Designing an antibody against a bacterial ABM domain

The target is a bacterial protein containing an ABM domain.

Target sequence: MAVTLRYVFSIPTAKEGEFTKWLHEEKASLNEQPGLIGGKVYKSIQADSKFNFINVAIWESEEQYRQAYEKHVPRAKARLVELGAEITRGSYQVALEY

Starting antibody Fv: VH: EVQLVESGGGLVQPGGSLRLSCAASGFTLSNSFMHWVRQAPGKGLEWVASISPSDGTTSYADSVKGRFTISADTSKNTAYLQMNSLRAEDTAVYYCAREDFGLSDEIISLGNLDYWGQGTLVTVSS VL: DIQMTQSPSSLSASVGDRVTITCRASQSIYSYLAWYQQKPGKAPKLLIYSASYLQSGVPSRFSGSRSGTDFTLTISSLQPEDFATYYCQQESGNRMTFGQGTKVEIK

The predicted pose of the binder on its target:
Amino acid sequence: MAVTLRYVFSIPTAKEGEFTKWLHEEKASLNEQPGLIGGKVYKSIQADSKFNFINVAIWESEEQYRQAYEKHVPRAKARLVELGAEITRGSYQVALEY
Amino acid sequence: EVQLVESGGGLVQPGGSLRLSCAASGFTLSNSFMHWVRQAPGKGLEWVASISPSDGTTSYADSVKGRFTISADTSKNTAYLQMNSLRAEDTAVYYCAREDFGLSDEIISLGNLDYWGQGTLVTVSS
Amino acid sequence: DIQMTQSPSSLSASVGDRVTITCRASQSIYSYLAWYQQKPGKAPKLLIYSASYLQSGVPSRFSGSRSGTDFTLTISSLQPEDFATYYCQQESGNRMTFGQGTKVEIK
Repeated sequence: MAVTLRYVFSIPTAKEGEFTKWLHEEKASLNEQPGLIGGKVYKSIQADSKFNFINVAIWESEEQYRQAYEKHVPRAKARLVELGAEITRGSYQVALEY
Repeated sequence: EVQLVESGGGLVQPGGSLRLSCAASGFTLSNSFMHWVRQAPGKGLEWVASISPSDGTTSYADSVKGRFTISADTSKNTAYLQMNSLRAEDTAVYYCAREDFGLSDEIISLGNLDYWGQGTLVTVSS
Repeated sequence: DIQMTQSPSSLSASVGDRVTITCRASQSIYSYLAWYQQKPGKAPKLLIYSASYLQSGVPSRFSGSRSGTDFTLTISSLQPEDFATYYCQQESGNRMTFGQGTKVEIK
């Protein structure tokens, strides 16, 4: 069953450029992951937003997402710490489509 | 339930070697960073070594680099600390500890140690 | 390497008191700081992760906060079981550093 993943990032303003560059580097790895249907990263257009980036991605199954998460996070850990990233995540299914 | 059980401590002479084991149950080592932290008698906590589950990358405190080696055997679900060229200042209780990725929580937590073993005492004395 | 300066080294307080323990990082570590409680003869226990988030099963009287490179652990109403030594810990560059510890005595 398809699942929607939401990540919310708080990235220090001084690190936004480095974070964006890192996202582009990670895109190739993400596109190789079994079960990723697609996703978008949004940047806040509000001034001084604490939560300045959001990623929404759709996966074919929660199990494929779990396997990708467990592989990716340990590899990304040092870079996320260097970027000062504060991250929340959640898993969702569609409740309403319009 | 998550458990970590250290073993292999004991009395050893300066310059000697000892191998510590950390047997894990309730989770798979391939899904966690594993760490060794030591505490000399009456002293604070000192991080010693870490091993990454993704590629086996290791890190060491300067005080032990070149003398200690952390490793993991996923088939036995056990982490190890090989300690060579031991010194009196290596005398401590050695803890193994787990760093989980926070998959079940909404907050991605990194760099914290959520489960610890009970520790094993290493005494380096002539 | 990042130095973690923890203060005070010890304190005495009465049951019900508000207790504050601080750690200062020698450079920015953002929110990558954890707090641990250690009772005599026992392994440390995680209390707070990511500077301000309470570990599951930890009483709500414990809280953490950050202001720049200054981090605070607060016990809002000290209980008899809170007699212990407290440590802060950071992780950066695949290396970890602990504060020197704060011994809390109930009296």

The site spans a helical face from R66 to E82, a neighboring strand from E86 to R89, and nearby residues including Y7, P12 and G84. Antibody residues carry H: for the heavy chain or L: for the light, numbered sequentially along each chain; residues without a prefix belong to the target.

Every structure here, and every gain, loss or tie, is a computational estimate rather than a measurement. Each variant is built on and compared with the incumbent, the best design so far.

1. What does L:Y32→R do in CDR-L1? Prediction: it sharply diminishes binding. The tyrosine lies against V81 and G84 and hydrogen-bonds to the backbone of L80 and A85. Arginine reaches only V81, through packing and a backbone hydrogen bond. A flexible, charged chain probably covers this nonpolar patch less well than a ring. The starting design remains the incumbent.

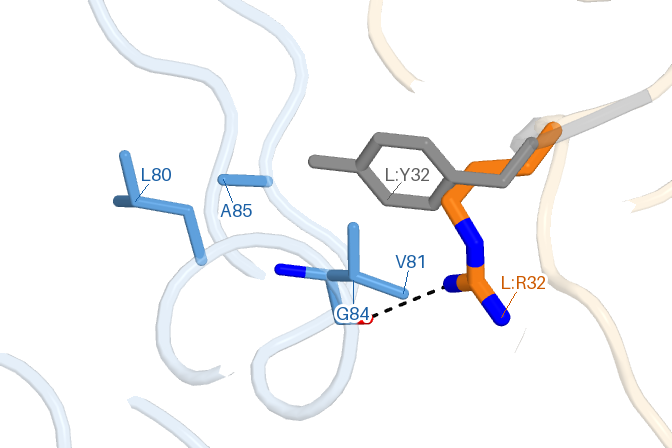
L:Y32→R beside L80, V81, G84 and A85, with the old side chain gray, the new one orange and target residues blue. Only one of the repeated predictions is pictured each time, with dashes for its possible hydrogen bonds; a bond that most other predictions lack is treated as absent in the text.

2. How does H:F33→W / L:Y32→F fare, in CDR-H1 and CDR-L1? Prediction: the pair outperforms in silico and becomes the incumbent. Tryptophan keeps the contacts with P74 and K77 and adds a hydrogen bond to the P74 backbone, which phenylalanine cannot donate. L:F32 gives up the tyrosine's hydrogen bonds but still covers V81 and G84, suggesting that the ring matters more than the hydroxyl. Contacts also shift elsewhere, and neither mutation can be credited alone.

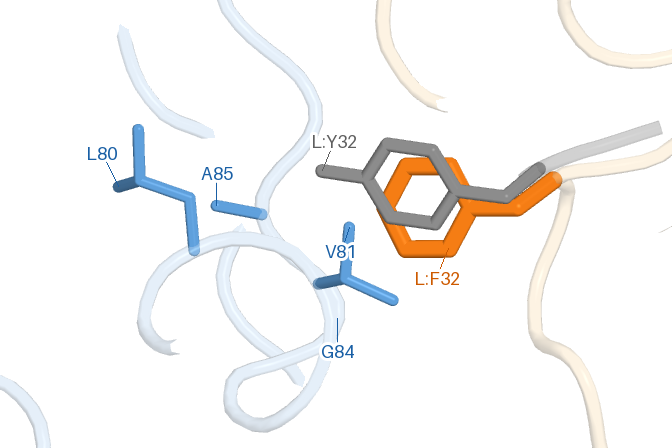
L:Y32→F with L80, V81, G84 and A85.

3. What follows from H:S54→R / H:S104→G, in CDR-H2 and CDR-H3? Prediction: the variant underperforms badly in silico and is dropped. H:S54 only grazes K71, P74 and R75, and H:S104 grazes R89, yet the new complex cannot be placed reliably. Arginine may be repelled by K71 and R75, or glycine may loosen the loop; the pair does not separate these possibilities.

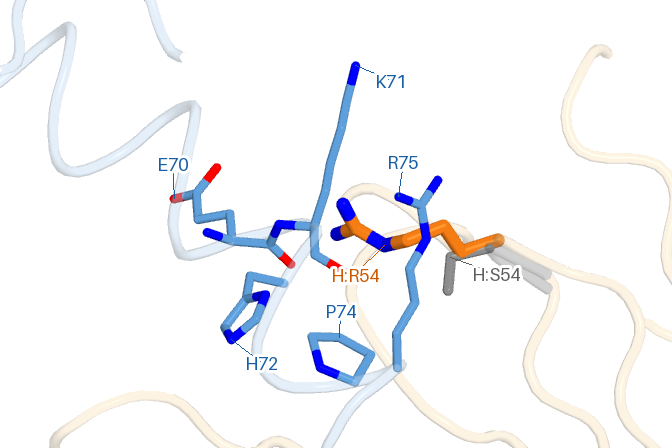
H:S54→R, laid onto the earlier design's pose, near K71, P74 and R75.

4. What about L:E91→F in CDR-L3? Prediction: binding diminishes, so the glutamate stays. Phenylalanine still touches K77 and also reaches V81, but the salt bridge to K77 disappears, along with heavy-chain contacts to E70 and R75. The added nonpolar contact apparently cannot replace the charge pair.

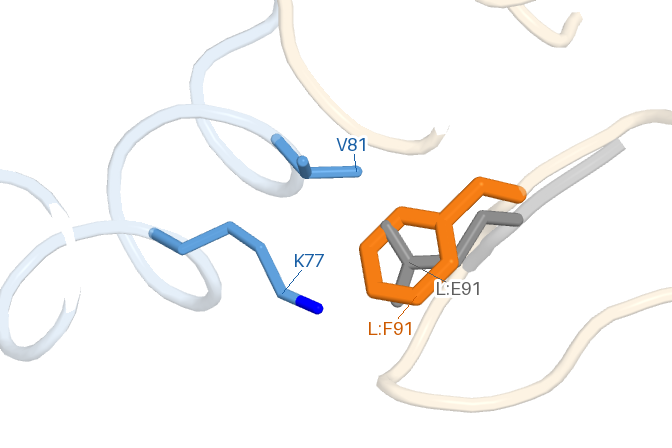
L:E91→F with K77 and V81.

5. How does CDR-H3 respond to H:E106→T? Prediction: this variant falls far short of the incumbent in silico and is set aside. H:E106 pairs with R89 backbone to backbone, and with threonine no dependable pose emerges. Threonine has the same backbone groups, so that contact does not explain the loss. Its branching might alter the loop's shape, or the negative charge might matter near R89.

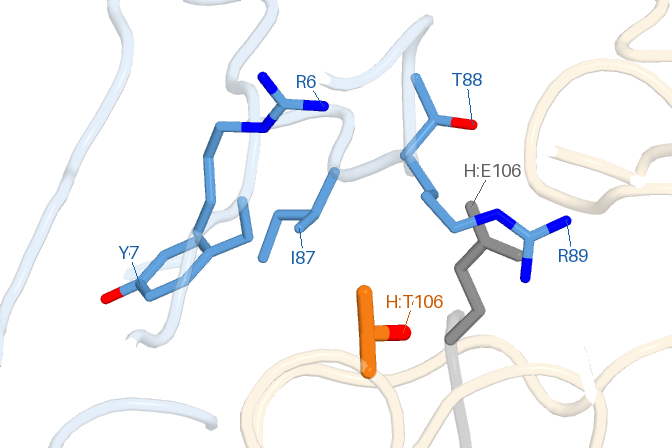
H:E106→T near Y7, I87, T88 and R89.

6. And H:L110→H, further along the same loop? Prediction: a steep drop in binding, so leucine is retained. Leucine nestles against L80 and V81, whereas histidine leaves the binding arrangement uncertain. A flat, polar ring is plausibly a poor partner for two aliphatic side chains.

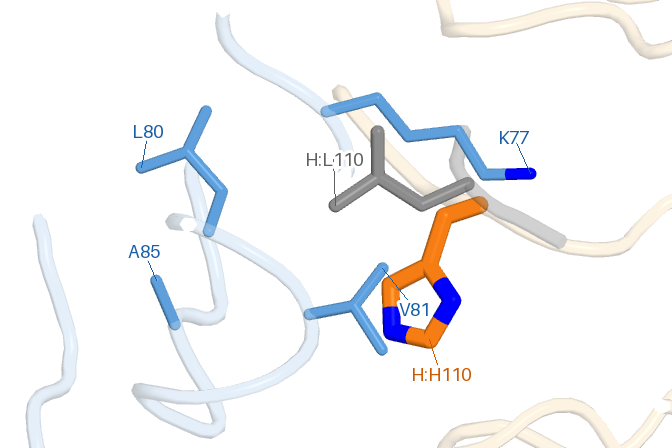
H:L110→H near K77, L80, V81 and A85.

7. What comes of H:S32→Q / H:D105→A, in CDR-H1 and CDR-H3? Prediction: the pair underperforms in silico and is not kept. The serine brushes P74, while glutamine finds no lasting partner. The aspartate brushes R89, and alanine makes a backbone hydrogen bond to it. Losing a negative charge near R89 could contribute, but these contacts do not settle which mutation costs more.

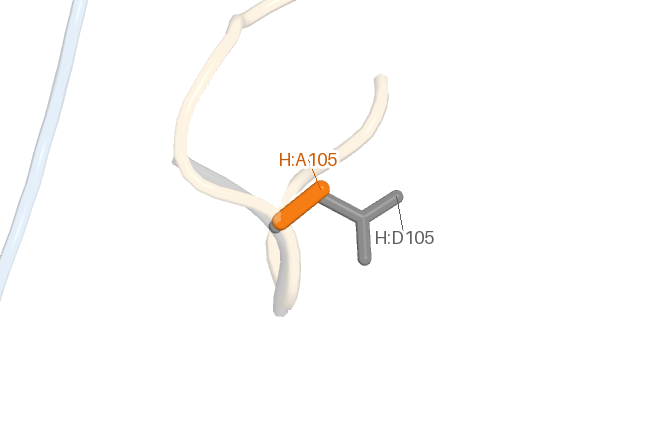
H:D105→A, with no target residue close enough to be drawn.

8. Where does H:S30→R / H:I107→Q lead, again in CDR-H1 and CDR-H3? Prediction: binding is greatly diminished, and the incumbent stands. H:S30 sits at the edge of P74 and H:I107 rests on T88; the variant yields no trustworthy pose. Added positive charge near a helix rich in lysine and arginine may hurt, as may a polar replacement against the strand.

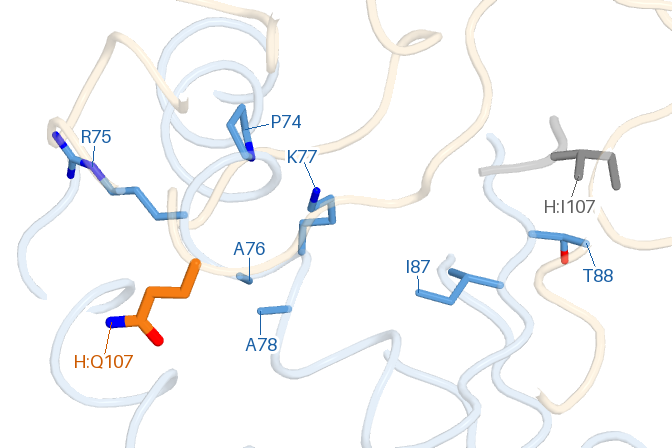
H:I107→Q, laid onto the earlier design's pose, with K77, I87 and T88 among the target residues.

9. What is the effect of H:W33→Q / L:Y30→L, in CDR-H1 and CDR-L1? Prediction: it underperforms by a wide margin in silico and is discarded. The tryptophan covers P74 and K77 and bonds to the P74 backbone, while the tyrosine covers P12 and G84. Without them, the model cannot settle on a complex. Both rings lie against prolines, which often favor aromatic partners, though the loss cannot be assigned to either one.

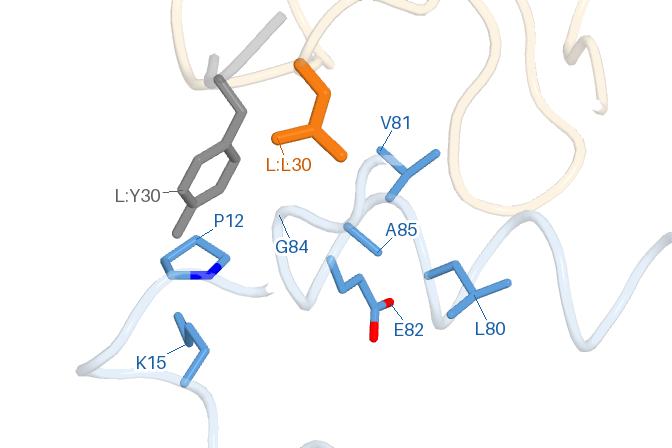
L:Y30→L near P12, K15 and G84.

10. How does L:E91→D compare in CDR-L3? Prediction: it diminishes binding and is not adopted. Aspartate preserves the salt bridge with K77 but loses the packing against that lysine, and H:D55 loses touch with R75. Taken with variant 4, this suggests the position needs both the charge and the reach of glutamate.

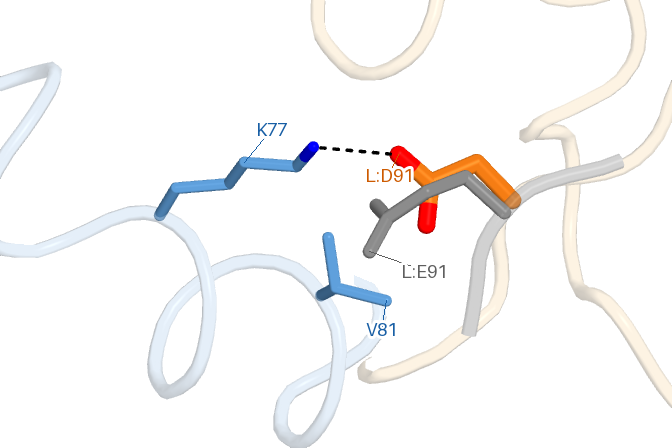
L:E91→D with K77 and V81.

11. What happens with H:S54→D in CDR-H2? Prediction: it boosts binding and becomes the incumbent. Where serine scarcely meets the helix, aspartate lies against R75 and forms a salt bridge with it. H:S30 and H:N31 also gain hydrogen bonds to R75, while H:N31 loses one to E70 and H:D55 leaves R75. Charge complementarity is the likely reason, consistent with arginine appearing here in the underperforming variant 3.

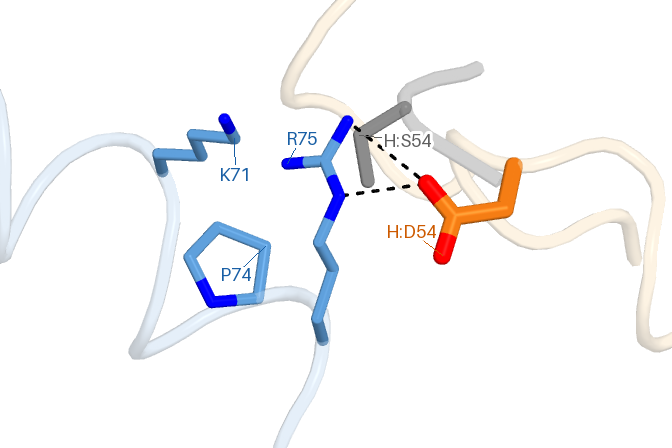
H:S54→D with K71, P74 and R75.

12. What does H:S52→L do in the same loop? Prediction: this variant outperforms in silico and takes over as incumbent. Serine has no consistent target contact, whereas leucine reaches P74 and R75. The hydrogen bonds from H:S30 and H:N31 to R75 go, as does H:D54's packing on it, but the salt bridge survives. Covering the proline and the arginine's hydrocarbon stem seems to outweigh those losses.

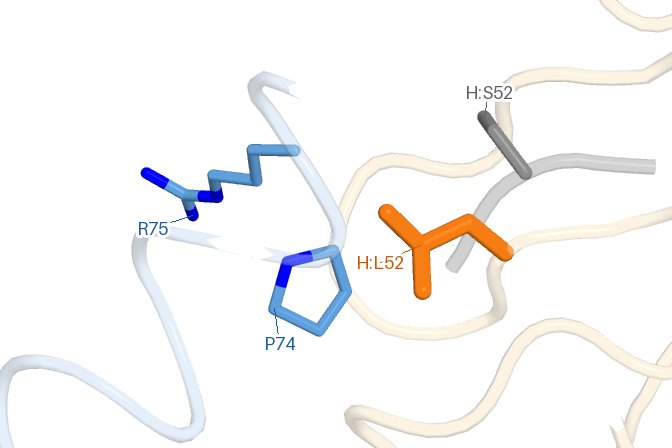
H:S52→L with P74 and R75.

13. How does H:N31→T / H:L103→F fare, in CDR-H1 and CDR-H3? Prediction: binding is about unchanged, and neither mutation is carried forward. Threonine largely withdraws from E70 and K71, which asparagine packs against. Phenylalanine keeps leucine's contacts with E70 and V73, adds Y69 and P74, and makes a backbone hydrogen bond to R89. The effects might cancel, or both might be small.

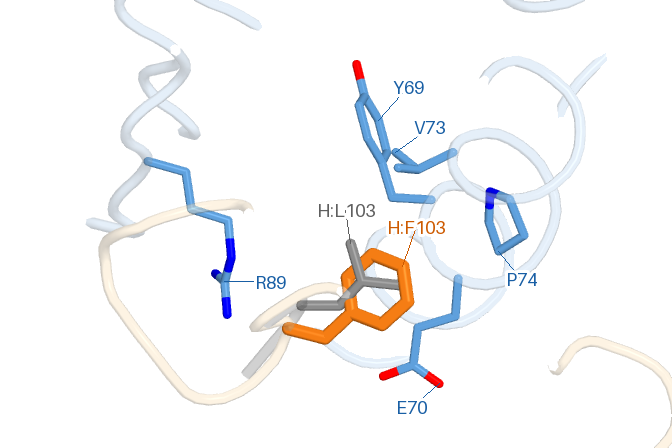
H:L103→F with Y69, E70, V73, P74 and R89.

14. What about L:S31→N in CDR-L1? Prediction: it ties with the incumbent in silico, so serine stays. Asparagine rests against E86, which serine only skims, but gains no hydrogen bond. Simply touching this charged side chain appears to be worth little.

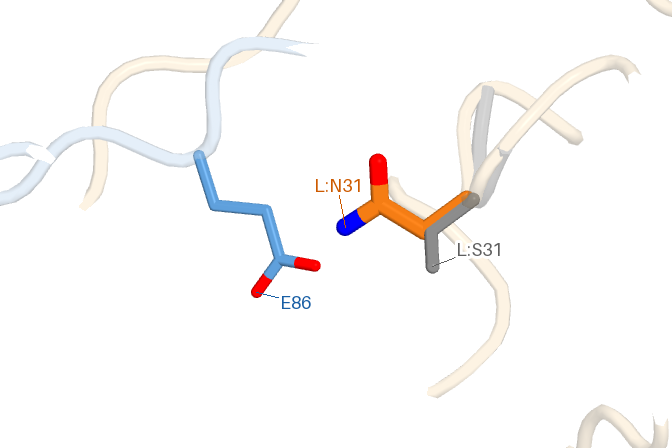
L:S31→N with E86.

15. And L:Y30→G, one position earlier? Prediction: the mutation diminishes binding and is left behind. Tyrosine spans P12 and G84, while glycine has no side chain and keeps no stable contact. This single mutation shows that the position contributes, probably by covering these two loop residues.

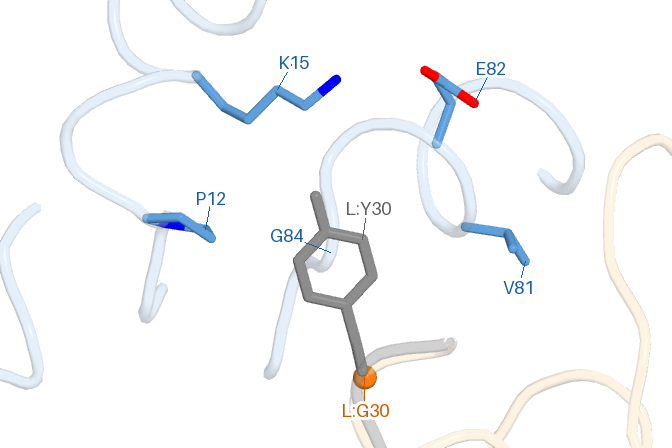
L:Y30→G near P12, K15 and G84.

16. What does H:L103→F do alone in CDR-H3? Prediction: it performs on a par with the incumbent in silico, and leucine is kept. The ring again adds Y69 and P74 to E70 and V73, with the backbone bond to R89. Why these extra contacts bring no benefit is unclear. The tie also suggests that H:N31→T has little effect in variant 13.

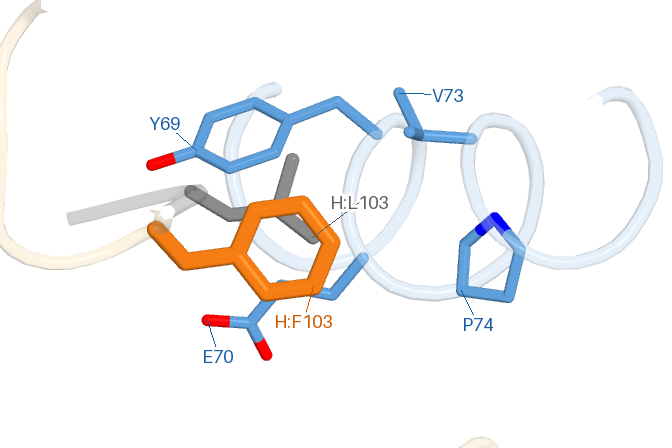
H:L103→F with Y69, E70, V73 and P74.

The best design overall is variant 12, carrying H:F33→W / H:S52→L / H:S54→D / L:Y32→F. It far outperforms the start in silico, and its interface is predicted with confidence.

Final sequence: VH: EVQLVESGGGLVQPGGSLRLSCAASGFTLSNSWMHWVRQAPGKGLEWVASILPDDGTTSYADSVKGRFTISADTSKNTAYLQMNSLRAEDTAVYYCAREDFGLSDEIISLGNLDYWGQGTLVTVSS VL: DIQMTQSPSSLSASVGDRVTITCRASQSIYSFLAWYQQKPGKAPKLLIYSASYLQSGVPSRFSGSRSGTDFTLTISSLQPEDFATYYCQQESGNRMTFGQGTKVEIK

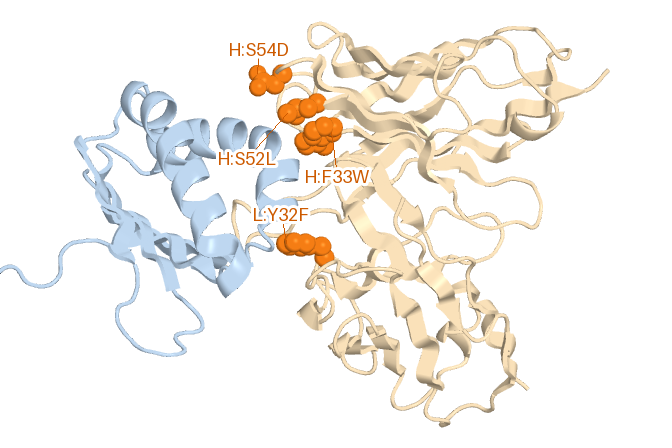
The whole final complex, with the target pale blue, the antibody pale orange and the side chains that differ from the start as orange spheres.

What does this target want from a binder? The predictions favor acidic partners for the helix's positive charges: aspartate at H:54 for R75 and glutamate at L:91 for K77, which H:E99 also engages. They favor nonpolar cover around P74 from H:W33, H:L52 and H:F101, leucine at H:110 against L80 and V81, and aromatic rings at L:30 and L:32 over P12, V81 and G84. CDR-H3 holds the strand through backbone bonds from H:E106 to R89 and H:I108 to I87, and the predictions favor leaving that stretch intact. H:103 accepts leucine or phenylalanine, and L:31 serine or asparagine, with no predicted gain from the larger residue.

The predictions disfavor shortening or removing the acid at L:91, stripping the ring from L:30, and placing polar or charged side chains against L80 and V81. Added arginine near the helix also looks unfavorable, although in the heavy chain it is tried only alongside other mutations.